# Minibinder variants against a DUF982 domain-containing protein

The target was a DUF982 domain-containing protein from the Rhizobium/Agrobacterium group, possibly a single domain of it.

Target sequence: MKNVICFPAHRQRIEIKRCAGNLDRLNGEAASRYWREEMRLLAARLSAIGMCEAEVSKQALLFTGAVMEEMQRAYAERAITAE

Starting 94-residue minibinder: PSLRDEVFDAAQDFILAVYRYIETGDPSGEEAIKRKSRRAKRLARRVEDDPADRPVNKFIMLLDVYGELALRQGGNEDEIARALRWLRRFRERA

Structure prediction before any mutation:
């Protein structure tokens, strides 16, 4: 499956944007703590449906990358709009 | 060089070290990666003093997590190259 999570593609985009937005509103250690908790929850959910550790780690990598890409895009959009 | 420039340089050094390790498989690179990760994170925390730069720290934190996850899986060179492009693009806009 090319998606990070076993959801329809539009649902996955919603989750990516939600996490990026939450990170944007958090600072310092709160942001780090939030992301560690999100990764723990993701791992628990995937393990519960039988995914092995290697696959869970790959999904975490893909999701983290997707959130980073969304943050970059959202930040670039704010810079353009503020002009 | 400004603190902001130092942060982005340190982040780039970290990602390049991860990329080289994935590409070559040289186990001596693990220590360099750890050292560069600690430096990048330390510098990124100092950048938070300026509200305009607060997104930088969050981006570096995620970049660090991304690199660590890539290392555990044997890495995908394309994903790391993408991370370098994200960093470069973020630096130019900020």
């Amino acid at each position: 499956m090319k998606n990070v999570i076993c959801f329809p593609a539009h649902r996955q985009r919603i989750e990516i944007k939600r996490c990026a937005g939450n990170l944007d509103r958090l600072n310092g250690e709160a942001a780090s703590r939030y992301w560690r908790e999100e990764m723990r929850l993701l791992a628990a959910r995937l393990s519960a449906i039988g995914m092995c550790e290697a696959e869970v780690s790959k999904q975490a990598l893909l999701f983290t990358g997707a959130v980073m890409e969304e943050m970059q895009r959202a930040y670039a959009e704010r810079a353009i709009t503020a002009e | 060089p400004s603190l902001r420039d130092e942060v982005f340089d340190a982040a780039q050094d970290f990602i390049l070290a991860v990329y080289r390790y994935i590409e070559t498989g040289d186990p001596s690179g693990e220590e360099a990666i750890k050292r560069k990760s600690r430096r990048a994170k330390r510098l990124a925390r100092r950048v938070e003093d300026d509200p305009a730069d607060r997104p930088v720290n969050k981006f570096i934190m995620l970049l660090d997590v991304y690199g660590e996850l890539a290392l555990r899986q044997g890495g995908n060179e394309d994903e790391i190259a993408r991370a370098l492009r994200w960093l470069r693009r973020f630096r130019e806009r900020a």

The target's site was mostly helical, with hydrophobic L23, W35, L61 and M68 flanked by the L26–G28 loop and Y75. The binder engaged it chiefly through helices 3 and 4. All structures and binding effects here were computed, and none was measured. Each variant was compared with its parent, the best design up to that point.

## Binder helix 3 and the target loop

For the binder carrying M61V, predicted association was favored over the starting design. In helix 3, methionine had packed against target A31, S32 and W35, whereas valine reached only A31 and S32. Binder K58 gained a hydrogen bond to target N27, and binder L62 reached target V67. The shorter side chain may have let its neighbors settle better. M61V was carried forward.

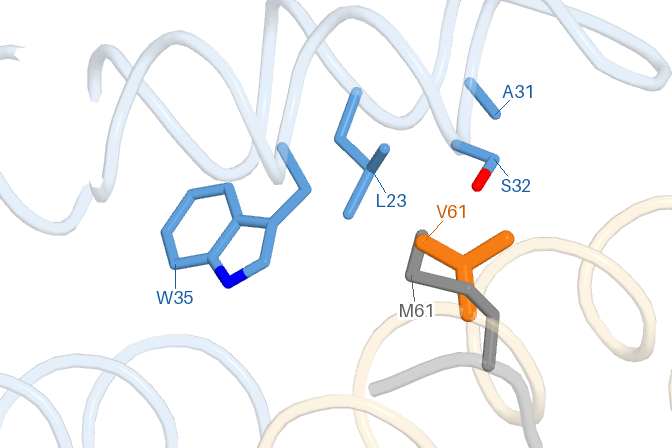
M61V near target L23, A31, S32 and W35, with the old side chain gray, the new one orange and target residues blue. These views use one predicted model apiece and draw its polar contacts as dashes; the description keeps to bonds found in a majority of the models.

Given Y66V, the model expected greatly diminished binding. The helix 3 tyrosine had covered target L61, T64 and G65, and the variant could not be docked reliably. Valine was probably too short to cover the surface that a glycine leaves open.

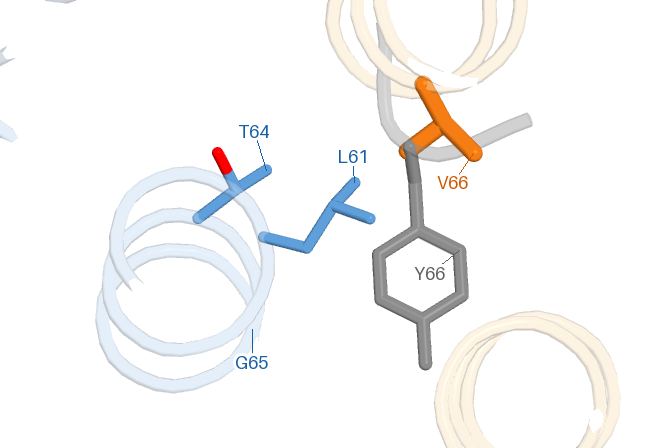
Y66V with target L61, T64 and G65.

Variant E48A was predicted to bind much more loosely than the parent. The helix 2 glutamate had rested against target N27 and hydrogen-bonded to the G28 backbone. Alanine kept no stable contact, suggesting that this loop needed a polar partner with reach.

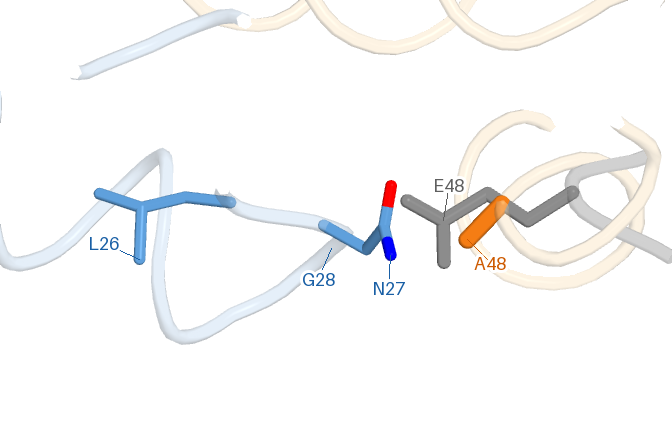
E48A with target L26, N27 and G28.

With K58R in place, the modelled binder appeared to match the parent. Like lysine, arginine in helix 3 hydrogen-bonded to the target L26 backbone and packed against L23, so either long, basic side chain seemed to serve. The parent was retained.

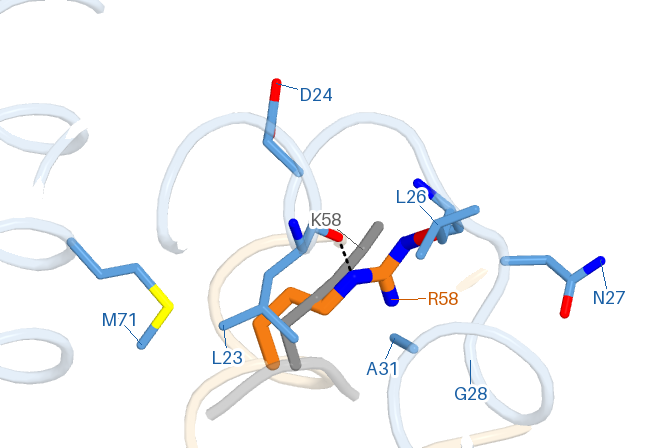
K58R with target L23, D24, L26, N27, G28, A31 and M71.

## The surface around target L61

For the binder carrying E79M, predicted association was strongly disfavored. Both side chains packed against target L61 from helix 4. Binder R89 gained a salt bridge to target E69, while binder R45, E48 and L63 lost packing. The local contacts did not explain so large a decline.

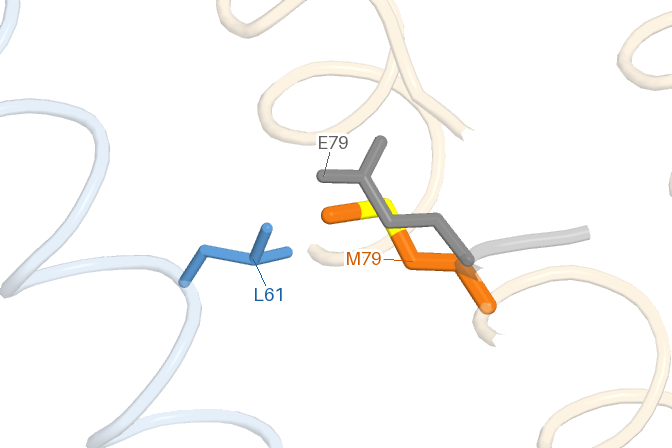
E79M with target L61.

Given R45T/Q73E/W86K, the model expected far weaker binding. No dependable complex emerged. In the parent, binder R45 had touched target G28, Q73 had lain against target S57, K58 and L61, and W86 had covered target G65, M68 and E69. Losing the ring or placing an acid near target K58 could each have contributed.

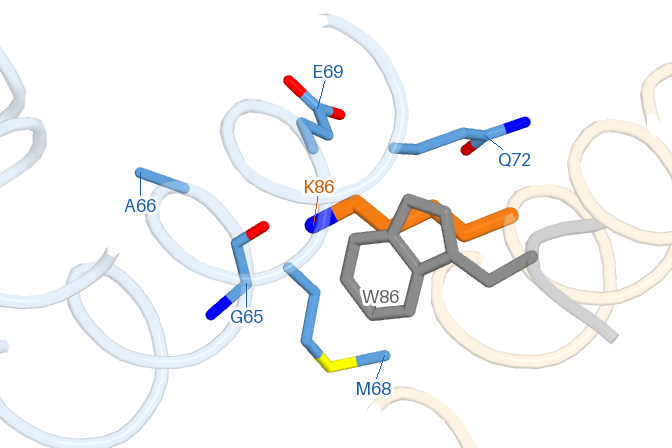
W86K with target G65, A66, M68, E69 and Q72.

Variant A70M was predicted to bind more tightly than the parent. Either residue in helix 3 only grazed target L61, so direct contact did not explain the gain. Binder Q73 acquired a hydrogen bond to the target K58 backbone, and binder R89 a salt bridge to target E69, suggesting an indirect effect. A70M was carried forward.

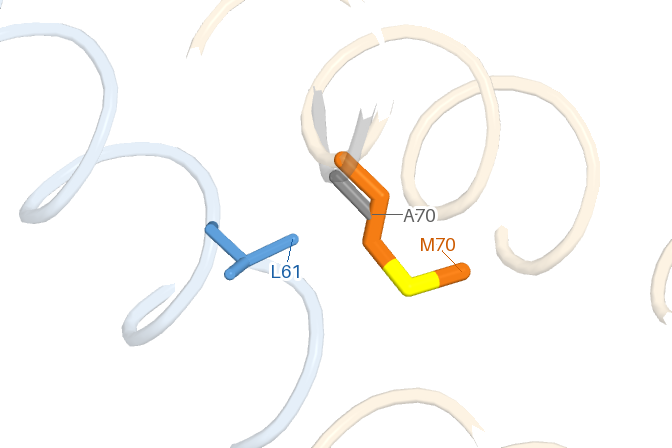
A70M with target L61.

With E48G/F59T/M70S in place, the modelled binder appeared to fall far short of the parent. Glycine made a backbone hydrogen bond to target N27 but lost the bond to G28. Threonine gave up the phenylalanine's packing on target M68, and serine remained marginal to target L61. Any of these truncations may have mattered.

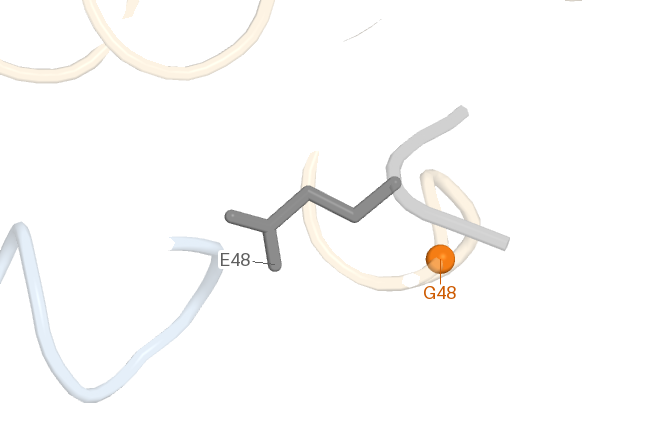
E48G, with the old binder laid onto the new pose and no target residue near enough to draw.

## The hydrophobic center and its flanks

For the binder carrying L62A/E68R/L69Y, all in helix 3, predicted association was strongly disfavored. Binder L62 had nestled among target L23, W35, T64, V67, M68 and M71, of which alanine kept only W35 and M68. Arginine removed a salt bridge to target R36, while tyrosine added contact with target M39. That addition probably could not offset the lost packing and charge pairing.

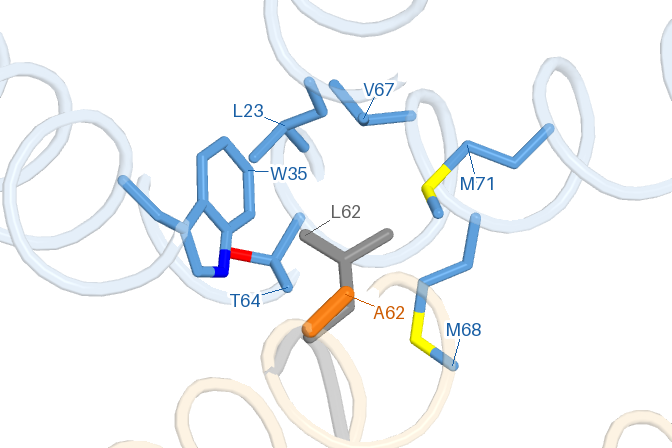
L62A with target L23, W35, T64, V67, M68 and M71.

Given N57Y/Q73H/W86Y, the model expected improved binding. In helix 3, binder Y57 replaced a hydrogen bond to target G28 with packing, and H73 extended to target A54 and hydrogen-bonded to S57. In helix 4, binder Y86 still covered target G65, M68 and E69, though without tryptophan's hydrogen bonds. Binder R4 and D53 gained hydrogen bonds to target Y75. The mutations could not be credited separately, and all were carried forward.

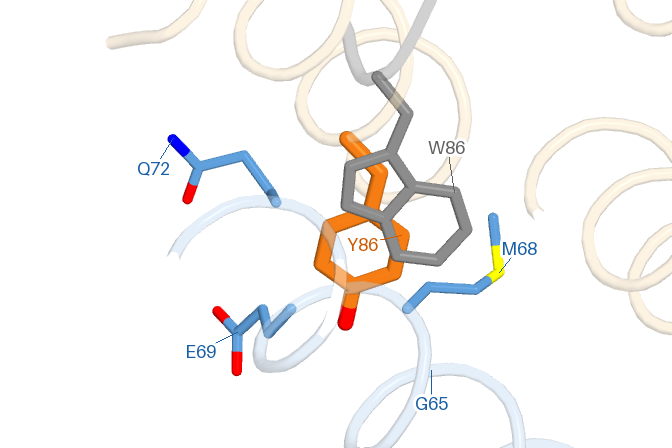
W86Y with target G65, M68, E69 and Q72.

## The region around target Y75

Variant A52D was predicted to be on par with the parent. This binder loop position went from brushing target Y75 to forming a backbone hydrogen bond with it, which need not involve the new carboxylate. The mutation was not kept.

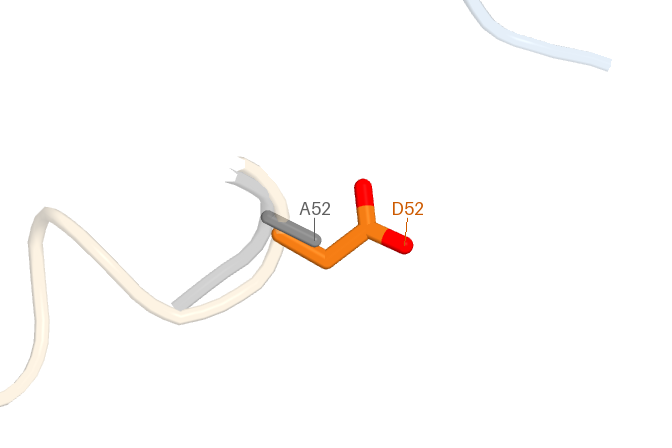
A52D, with no target residue near enough to draw.

With A52W/P55W/H73Y in place, the modelled binder appeared to underperform the parent badly. Both tryptophans packed against target Y75, but the hydrogen bonds to it from binder R4 and D53 disappeared. Binder Y73 kept histidine's packing without its bond to target S57. The added bulk may have displaced polar contacts at both ends of the site.

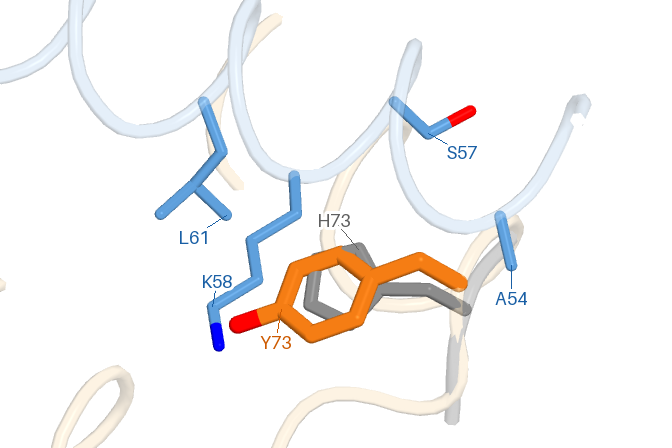
H73Y with target A54, S57, K58 and L61.

For the binder carrying R4K/E79M/R89E, predicted association was strongly disfavored. Lysine in helix 1 lost the hydrogen bond to target Y75, and glutamate in helix 4 largely withdrew from target Q72. Methionine again packed against target L61. Since E79M alone had been damaging in an earlier parent, it plausibly contributed here.

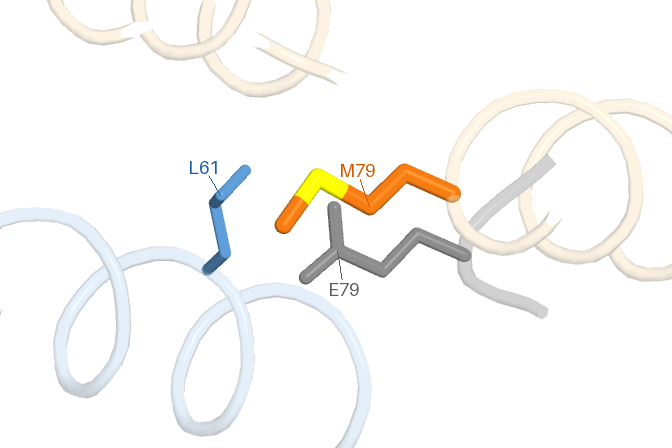
E79M, from the combined variant, with target L61.

## Along binder helix 3

Given R72S, the model expected unaltered binding. Serine hydrogen-bonded to target S57, which arginine had scarcely reached, but binder M70 lost its packing against target L61. The effects may have cancelled, and the parent was retained.

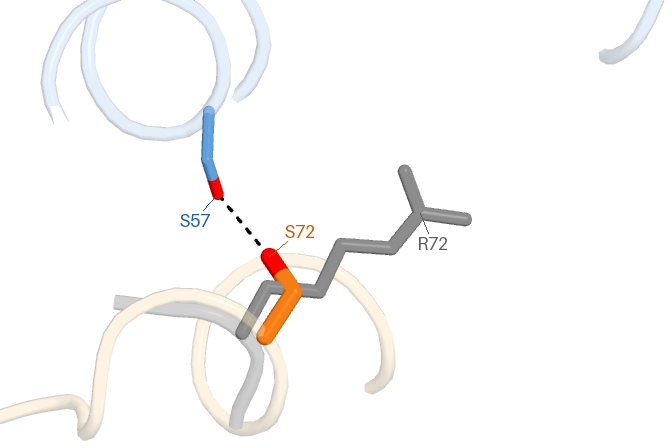
R72S with target S57.

Variant M70N was predicted to bind much more loosely. Methionine had packed against target L61 in this parent, whereas asparagine hardly touched it. The distant hydrogen bonds from binder R4 and D53 to target Y75 also vanished. Together with A70M, this suggested that a long hydrophobic residue here helped seat the whole binder.

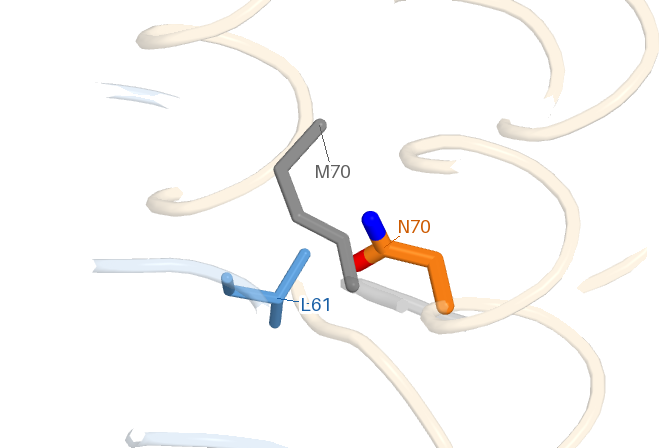
M70N with target L61.

With R54K in place, the modelled binder appeared to match the parent. Lysine preserved the charge and hydrogen-bonded to target N27, which arginine had only skimmed. This peripheral bond brought no evident benefit, and the mutation was not kept.

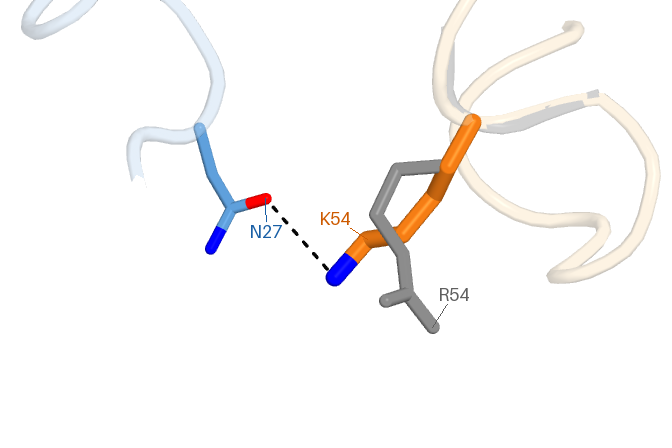
R54K with target N27.

For the binder carrying F59I/L62M/M70A, predicted association was strongly disfavored. Isoleucine still packed against target M68, and binder M62 kept leucine's partners. Alanine lost target L61, and binder R4 and D53 again released target Y75. The resemblance to M70N implicated position 70, although altered shape at 59 or 62 could not be excluded.

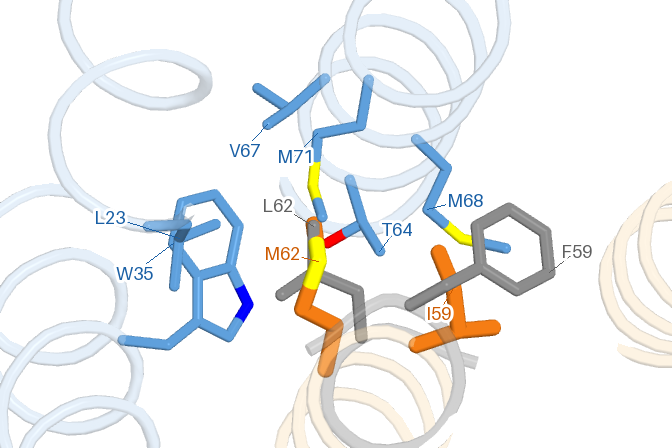
L62M and F59I with target L23, W35, T64, V67, M68 and M71.

Given V65A/Y66F/A94R, the model expected essentially unchanged binding. Phenylalanine preserved tyrosine's packing on target L61, T64, G65 and M68, suggesting that the ring mattered more than the hydroxyl. Alanine largely lost target W35, and the terminal arginine lost a backbone hydrogen bond to target Q72. Salt bridges from binder D64 and E68 to target R36 also disappeared, while binder Y57 and Y86 gained hydrogen bonds. The parent was retained.

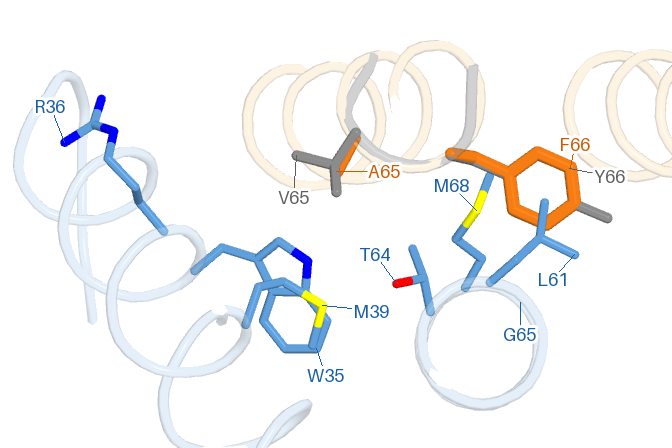
Y66F and V65A with target W35, R36, M39, L61, T64, G65 and M68.

Variant R54Q/M70A/R72A was predicted to bind much more loosely. Glutamine packed against target N27, and binder A72 stayed marginal to target S57. Binder A70 lost packing on target L61, and binder E48 lost its bond to target G28. Because positions 54 and 72 had tolerated other substitutions, M70A was the likeliest cause, though it was not isolated.

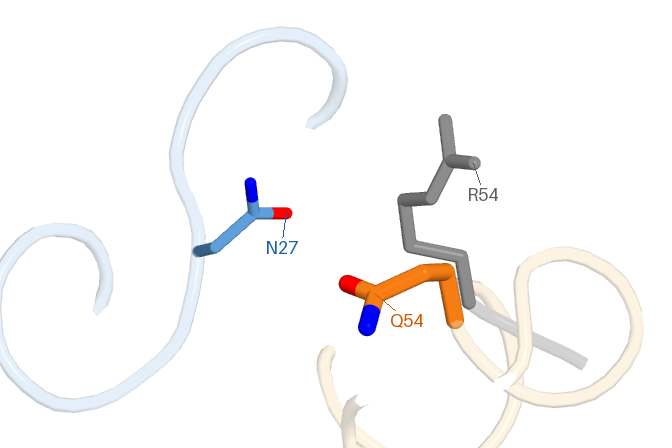
R54Q with target N27.

## The complete interface

The best design carried N57Y/M61V/A70M/Q73H/W86Y. It had a confidently modelled interface and was predicted to bind far better than the starting design.

Final sequence: PSLRDEVFDAAQDFILAVYRYIETGDPSGEEAIKRKSRRAKRLARRVEDDPADRPVYKFIVLLDVYGELMLRHGGNEDEIARALRYLRRFRERA

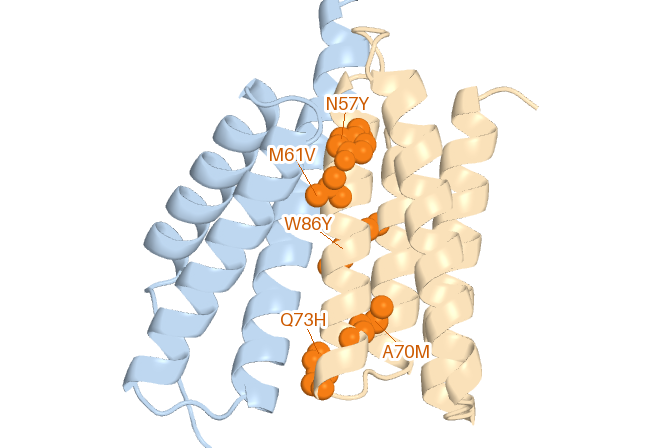
The final complex, with the target pale blue, the binder pale orange and side chains that differ from the start as orange spheres.

The predictions favored a hydrophobic center on binder helix 3: compact valine at 61 beside target S32, an aromatic ring at 66 over target G65, and methionine at 70 beside target L61. Binder F59 and L62 against target M68, H73 beside target S57, and Y57 and Y86 over the target's glycines completed this surface, although they were varied only in combinations.

At the edges, the predictions favored glutamate at binder position 48 and lysine or arginine at 58 for the target loop, and glutamate over methionine at 79. The best design also had hydrogen bonds from binder R4 and D53 to target Y75. Added hydrogen bonds at binder positions 52, 54 and 72 offered no predicted gain. The changes to avoid were shortening binder E48, Y66 or M70 and, less certainly, truncating binder L62 or crowding target Y75 with large rings.